# Reading a minibinder's interface with NfuA

Let's begin with a phenylalanine on one strand of our target, where several side chains of a small helical binder converge. The target is the Fe/S biogenesis protein NfuA from Vesicomyosocius okutanii subsp. Calyptogena okutanii. Every structure, gain, loss and tie you'll meet here is computed rather than measured.

Here is the target: MFNITDKAKVYMADLFAQQDEKDLGLKVDIEKAGTPAATVIFNFCFPKELSKTYQKFEYKGFDVYINKLNFVYLKDSEVALKDSSVGKKLIITAPNAKGEEPKEDAPLEEKIKYVIAADITPGLASHGGFVELVGITKQIDVILNFGGGCQGCSSVKSTLEQGVEAQLKARFPEIKSVRDVTNHANTDNAYM

And here is the starting binder, 63 residues long: NKKEEFRKRLQKRLEEIKKEKFKGKKIQLAQLVLALASMPGDDFEEIEKEFIKKFEKEIEKEN

Backbone model:
Amino acid sequence: MFNITDKAKVYMADLFAQQDEKDLGLKVDIEKAGTPAATVIFNFCFPKELSKTYQKFEYKGFDVYINKLNFVYLKDSEVALKDSSVGKKLIITAPNAKGEEPKEDAPLEEKIKYVIAADITPGLASHGGFVELVGITKQIDVILNFGGGCQGCSSVKSTLEQGVEAQLKARFPEIKSVRDVTNHANTDNAYM
Amino acid sequence: NKKEEFRKRLQKRLEEIKKEKFKGKKIQLAQLVLALASMPGDDFEEIEKEFIKKFEKEIEKEN
């Protein structure tokens, strides 16, 4: 559950009230989610410009927008207000942002799921897309399902698939191929 | 060193804020406040203060 303390809510409501812009929202993203380098990113947004994967959370005086793909990493997060020698400061803690990294000897499927969440999903989330692991064949063909904004124009989808394949092969050289579940059904078959 | 890495990260974020579509002193300073919330702020409060003053002067000249 993403939480904002009462003092932080008041501070943030005042911050938004000072702005002349109408229809301004708070976008909460997470860079490198599920890795040790995970970082929460706060910024303003115009909600009309956000992809459909963002969910709105209403507060008194402002609205927060969080990508559904990041819910697991923002679980038990808290925004608080801290007094410092230079004034008041917002602080966020996100105990699940780094996820649980599988061990070296973990099954390949678990390691691939982690890399997808940590390194691949953040890039897709900026386009409103997501990807999930469907399965791995005995020849080590990785079968993926691309959803959301990734199912738009076929040339955009093809470019994203090539980038994902490159990232996975760089981390796991034993991978023979990376395929979309629909393309897999059209050619060789049914090891899923 | 940690101080130099923190300065580089702040400077990068300031340049990003200048390039974003939100213009004006109030909103750009608020963007910096939001950016600082997610940065480690151990013993770097004086650096944060320095950059806030620097950024404020820079955006006043642009307006």

That phenylalanine is the target's Phe44. The binder's second helix lies against it and its neighbors, Leu15, Leu26 and Phe42. Each variant changes the best binder so far, which we'll call the parent, and is compared with it.

## 1. Lys21 and Leu34

Swapped into the parent, leucine in place of Lys21 and serine in place of Leu34 are predicted to impair binding severely. No reliable complex emerges, so we reason from the parent. There, Lys21, in a loop, forms a salt bridge with the target's Glu49, while Leu34 nestles against the target's Leu15, Leu26, Phe42 and Phe44. Leucine cannot make that bridge, and a small, polar serine probably leaves the oily pocket underfilled.

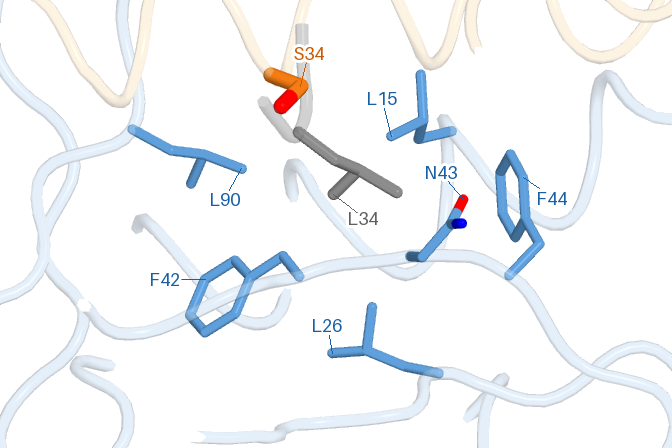
Serine in place of Leu34, overlaid on the parent's pose near target Leu15, Phe42 and Phe44, with the old side chain gray, the new orange and target residues blue. In every panel, a dashed line is a polar contact in that particular model; the text follows the consensus of the predictions, so the two can differ.

## 2. Lys21 and Met39

Our calculations indicate that valine in place of Lys21, with glutamate in place of Met39, is roughly neutral toward complex formation. Val21 gives up the salt bridge and only grazes the target's Phe46. Loop residue 39 stays peripheral, while the binder's Ser38 trades hydrogen-bond partners. The bridge looks dispensable here, which casts suspicion on Ser34 in the previous variant. We keep the parent.

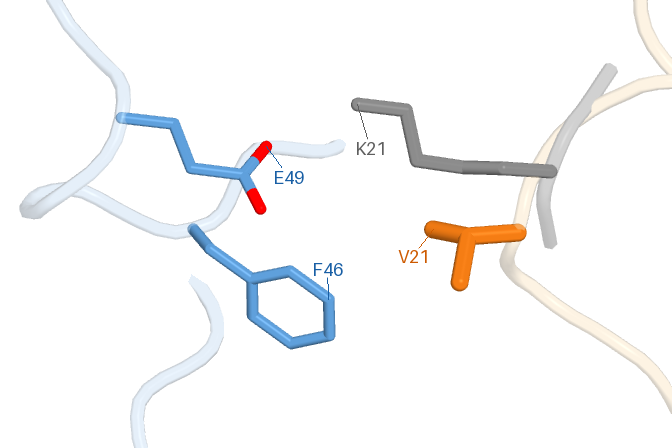
Valine in place of Lys21, with target Phe46 and Glu49.

## 3. Ile27 and Ser38

So here's the deal with valine in place of Ile27 and leucine in place of Ser38: predicted binding is far worse. The variant has no trustworthy placement. In the parent's second helix, Ile27 rests against the target's Leu24 and Phe44, and Ser38 hydrogen-bonds to the target's Val40 backbone. Valine may fall short, or leucine may crowd a polar contact.

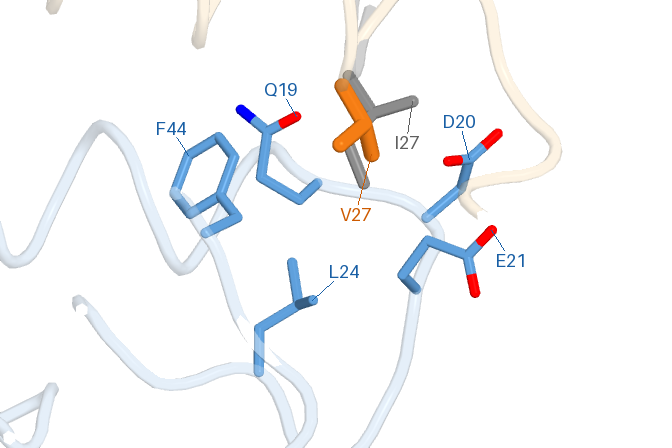
Valine in place of Ile27, with target Gln19, Leu24 and Phe44.

## 4. Glu20 and Lys26

Aspartate in place of Glu20, with tyrosine in place of Lys26, is expected to leave this binder much less able to bind. The modelled docking is uncertain. The parent's Glu20 merely brushes the target's Asn43, but Lys26, on the second helix, pairs with the target's Asp20 and hydrogen-bonds to its Gln18 backbone. Losing that positive charge is one plausible cost.

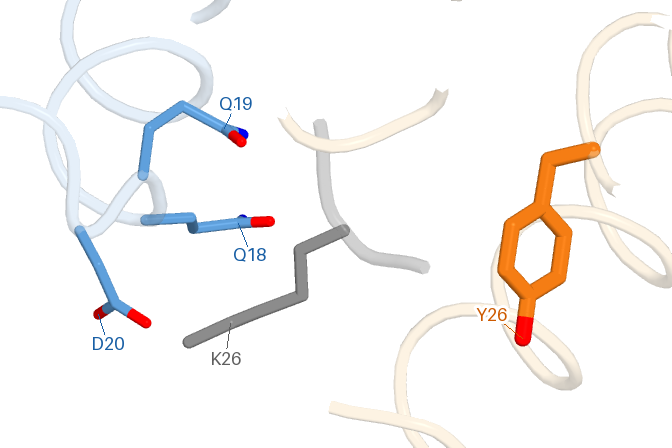
Tyrosine in place of Lys26, overlaid on the parent's pose beside target Gln18, Gln19 and Asp20.

## 5. Arg13 and Ala35

With glutamine in place of Arg13 and leucine in place of Ala35, predicted binding is reduced. Arg13 reaches from the first helix to hydrogen-bond with the target's Asn43; the shorter glutamine makes no lasting contact. Leu35 only skims the target's Phe42. New polar contacts elsewhere, including binder Asp42 with target Lys82, apparently fail to compensate.

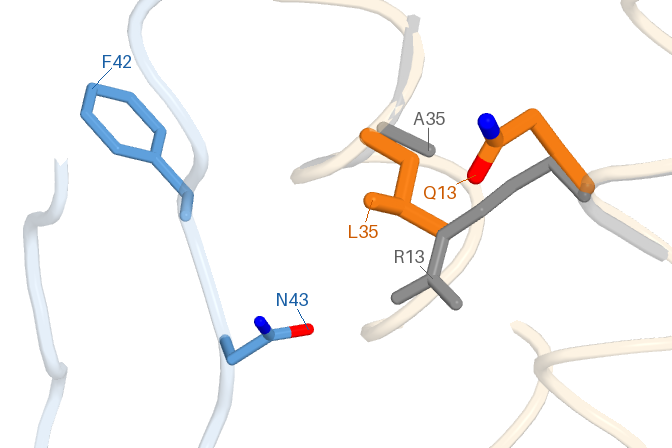
Glutamine in place of Arg13 and leucine in place of Ala35, near target Phe42 and Asn43, with the parent overlaid on the new pose.

## 6. Phe22 and Leu36

Put into the parent, leucine in place of Phe22 and tyrosine in place of Leu36 sharply weaken predicted binding. We get no dependable structure. The parent's Phe22 extends from a loop across the target's Leu24, Phe44, Cys45 and Phe46, whereas Leu36 hardly meets the target. Leucine probably covers that patch less well than a flat ring, though the tyrosine may also contribute.

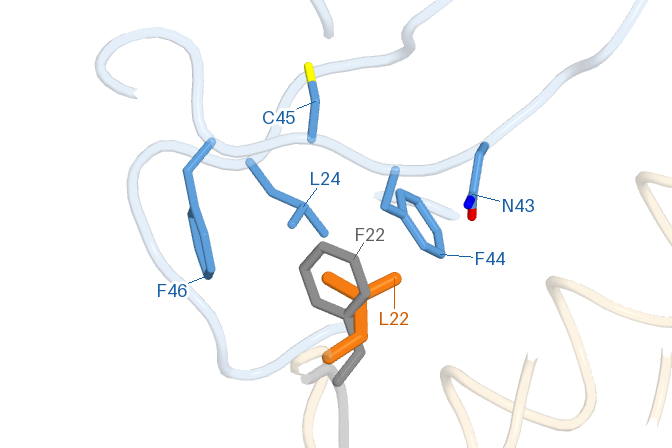
Leucine in place of Phe22, overlaid on the parent's pose near target Leu24, Phe44 and Phe46.

## 7. Glu20 and Leu34

The calculations say that aspartate in place of Glu20, with arginine in place of Leu34, strongly disfavors complex formation. The binder finds no convincing position. Arginine would bring a charge into the target's hydrophobic pocket, which is generally costly. But Asp20 has now appeared in two poor variants, so we cannot clear it.

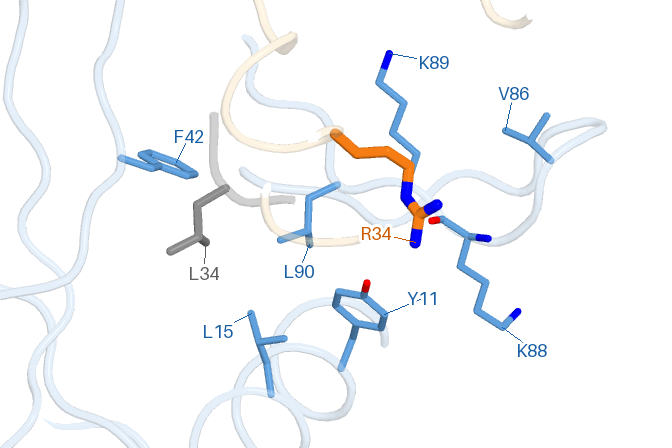
Arginine in place of Leu34, overlaid on the parent's pose near target Leu15, Phe42 and Leu90.

## 8. Glu20 and Leu36

Here's the story with tyrosine in place of Glu20 and aspartate in place of Leu36: the variant is predicted to bind far worse. It docks differently, with Tyr20 glancing off the target's Phe44 and Asp36 against the target's Ile41 and Phe42, poor company for a carboxylate. Both original residues were marginal contacts, so their role may lie in shaping the binder.

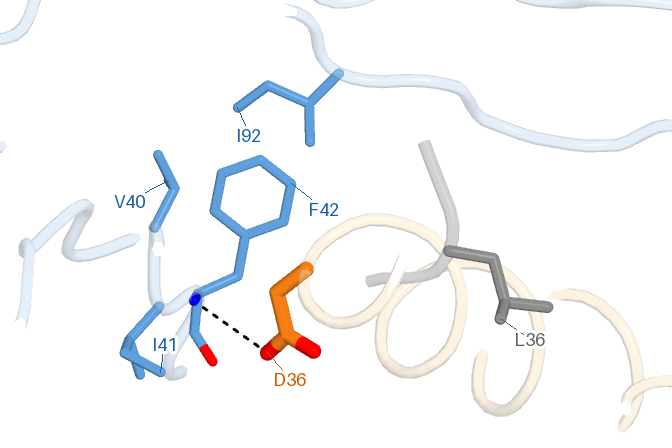
Aspartate in place of Leu36, near target Ile41 and Phe42, with the parent overlaid on the new pose.

## 9. Ile27 and Glu48

Leucine in place of Ile27, with arginine in place of Glu48, should, by our calculations, leave the binder far less able to bind. Its placement is unresolved. The parent's Glu48, on the third helix, forms a salt bridge with the target's Lys89, which arginine would likely repel. Leucine also branches differently from isoleucine and may fit the target's Leu24 and Phe44 poorly.

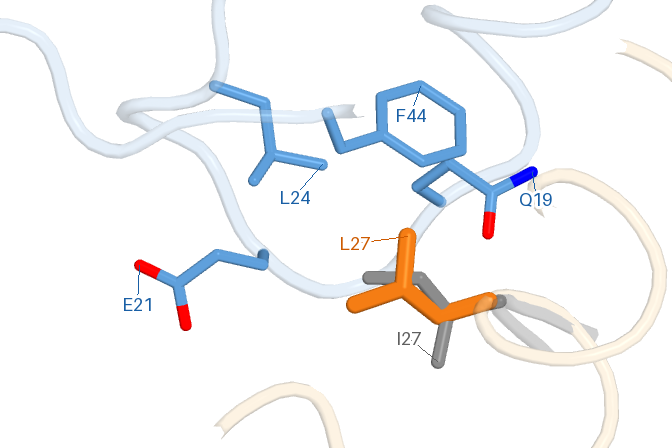
Leucine in place of Ile27, with target Gln19, Leu24 and Phe44.

## 10. Leu34 and Asp43

With phenylalanine in place of Leu34 and glutamate in place of Asp43, predicted binding is enhanced. Phe34 keeps the leucine's partners and also reaches the target's Met12, Phe16 and Leu90. Glu43, in a loop, makes no persistent contact, just like the aspartate. The likeliest explanation is that the ring fills the pocket more completely, although the changes are not tested apart. This variant becomes the parent.

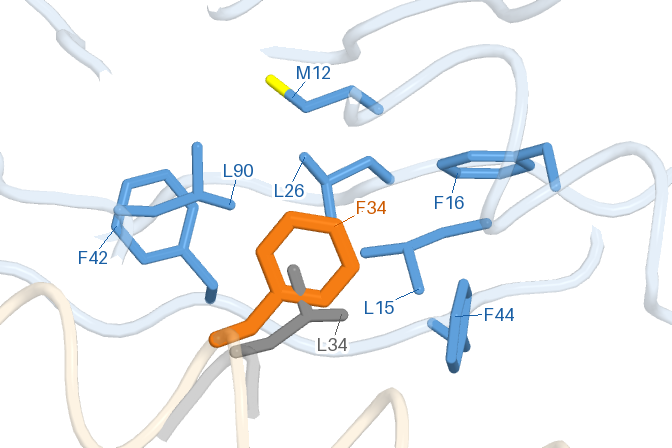
Phenylalanine in place of Leu34, among target Met12, Leu15, Phe16, Leu26, Phe42, Phe44 and Leu90.

## 11. Gln31 and Phe51

Swapped into this parent, tyrosine in place of Gln31 and leucine in place of Phe51 boost predicted binding. Gln31, on the second helix, touches the target's Phe44 and hydrogen-bonds to its backbone. Tyr31 lies against both Phe44 and the target's Asn43, hydrogen-bonding to the latter. A ring with a polar tip seems suited to this mixed surface, even though the binder's Lys26 and Ile27 lose polar contacts. Residue 51 has no steady contact either way, but could act through the fold. Both changes carry forward.

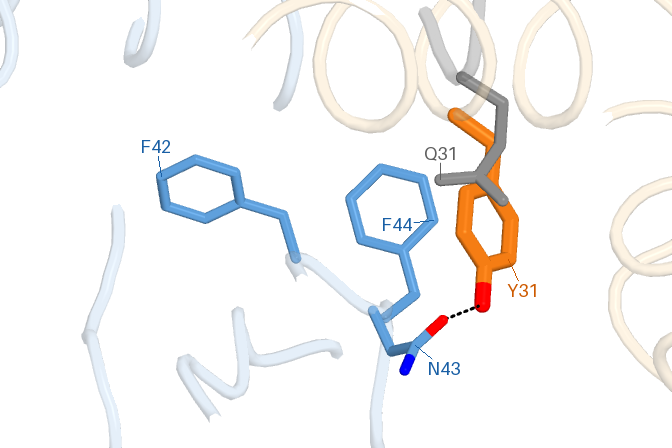
Tyrosine in place of Gln31, with target Phe42, Asn43 and Phe44.

## 12. Glu5, Met39 and Pro40

Our calculations indicate that isoleucine in place of Glu5, phenylalanine in place of Met39 and lysine in place of Pro40 together favor complex formation. Residue 5 remains out of contact. Phe39, where methionine only brushed the target's Lys89, hydrogen-bonds to it through the binder's backbone. Unlike the proline, Lys40 engages the target, lying along Ile91 and hydrogen-bonding to the Ile92 backbone. Removing proline may let the loop settle against this strand. The binder's Lys26 also regains its salt bridge, and we keep all three changes.

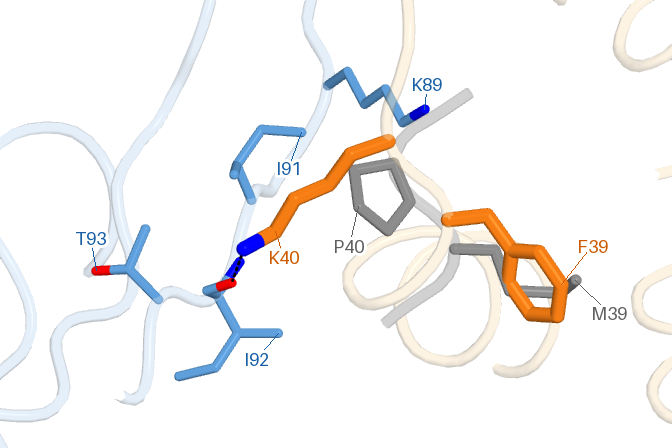
Lysine in place of Pro40 and phenylalanine in place of Met39, with target Lys89, Ile91 and Ile92.

## 13. Ala30 and Glu48

So what about isoleucine in place of Ala30 and aspartate in place of Glu48? Predicted binding is far worse. Asp48 keeps the bridge to the target's Lys89. Ala30 sits against the target's Phe44, and isoleucine adds the target's Leu15, Gln18 and Gln19. Yet the binder's Lys26, Ile27 and Lys40 lose polar contacts. Perhaps the extra bulk wedges the second helix out of position: touching more need not mean fitting better.

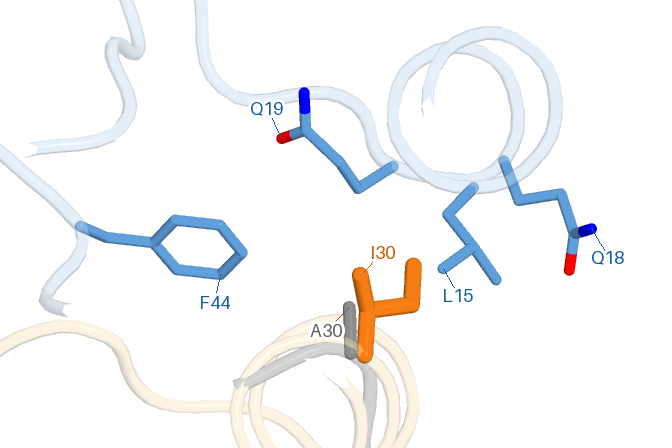
Isoleucine in place of Ala30, with target Leu15, Gln18, Gln19 and Phe44.

## 14. Phe22, Tyr31 and Phe34

Leucine in place of Phe22, methionine in place of Tyr31 and leucine in place of Phe34 are expected to leave the binder much less able to bind. On the target, Leu22 loses Leu24, Phe44 and Cys45; Met31 loses Asn43; and Leu34 retreats from Met12, Phe16 and Leu90. All three replacements are hydrophobic, suggesting that shape and reach matter, though we cannot apportion the loss.

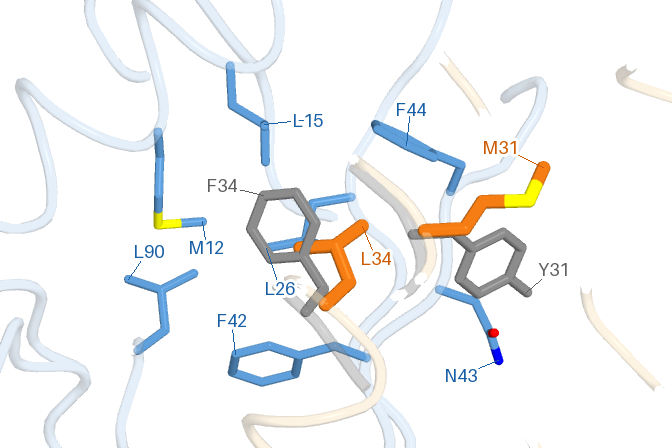
Leucine in place of Phe34 and methionine in place of Tyr31, near target Phe42, Asn43 and Phe44.

## 15. Lys8 and Arg9

With arginine in place of Lys8 and leucine in place of Arg9, predicted binding is greatly reduced. No credible complex forms in the model. In the parent's first helix, Lys8 has no steady contact and Arg9 just grazes the target's Thr39. The contacts don't explain this result.

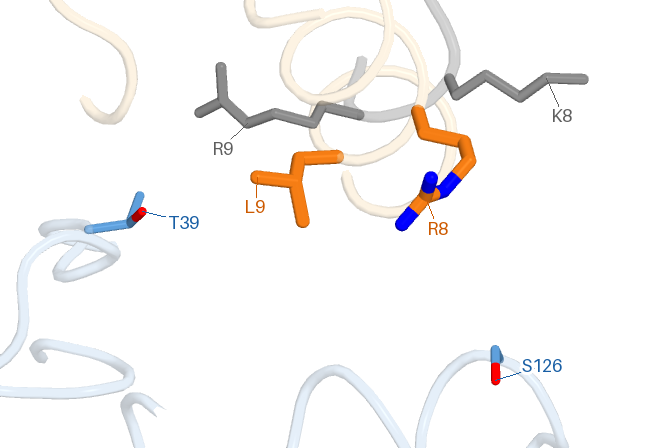
Leucine in place of Arg9 and arginine in place of Lys8, with target Thr39 and Ser126.

## What this target wants

The best design is variant 12, predicted to bind far better than the start, with a confidently modelled interface: NKKEIFRKRLQKRLEEIKKEKFKGKKIQLAYLVFALASFKGDEFEEIEKELIKKFEKEIEKEN

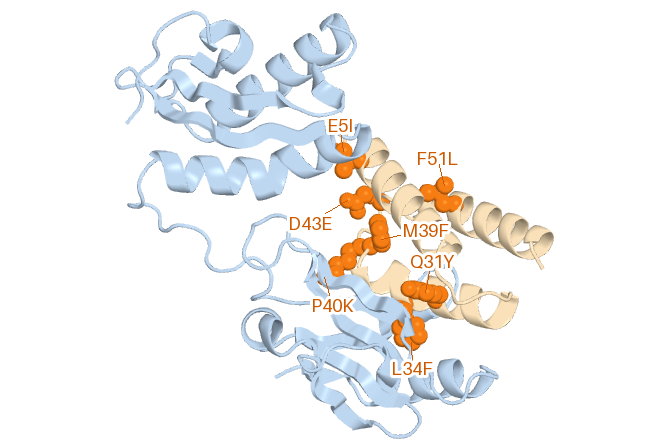
The whole final complex, with the target pale blue, the binder pale orange and side chains that differ from the start as orange spheres.

Because the changes come in groups, advice on any one position is an inference. The predictions favor aromatic rings around the target's Phe44: the binder's Phe34 in the hydrophobic pocket, Phe22 across the patch by Leu24 and Phe46, and Tyr31 beside Asn43. Nearby on the binder, they favor isoleucine at 27 and a small alanine at 30.

At the edges, they favor the binder's Ser38, Phe39 and Lys40 hydrogen-bonding to the target's strands, Arg13 reaching target Asn43, Lys26 facing target Asp20, and Glu48 facing target Lys89. The salt bridge from the binder's Lys21 appears optional.

They disfavor variants with a small polar or charged residue at binder position 34, leucine at 22, extra bulk at 30 or a reversed charge at 48. And they counsel care at positions 8, 9, 20 and 36, where little contact with the target is no guarantee that a change is harmless.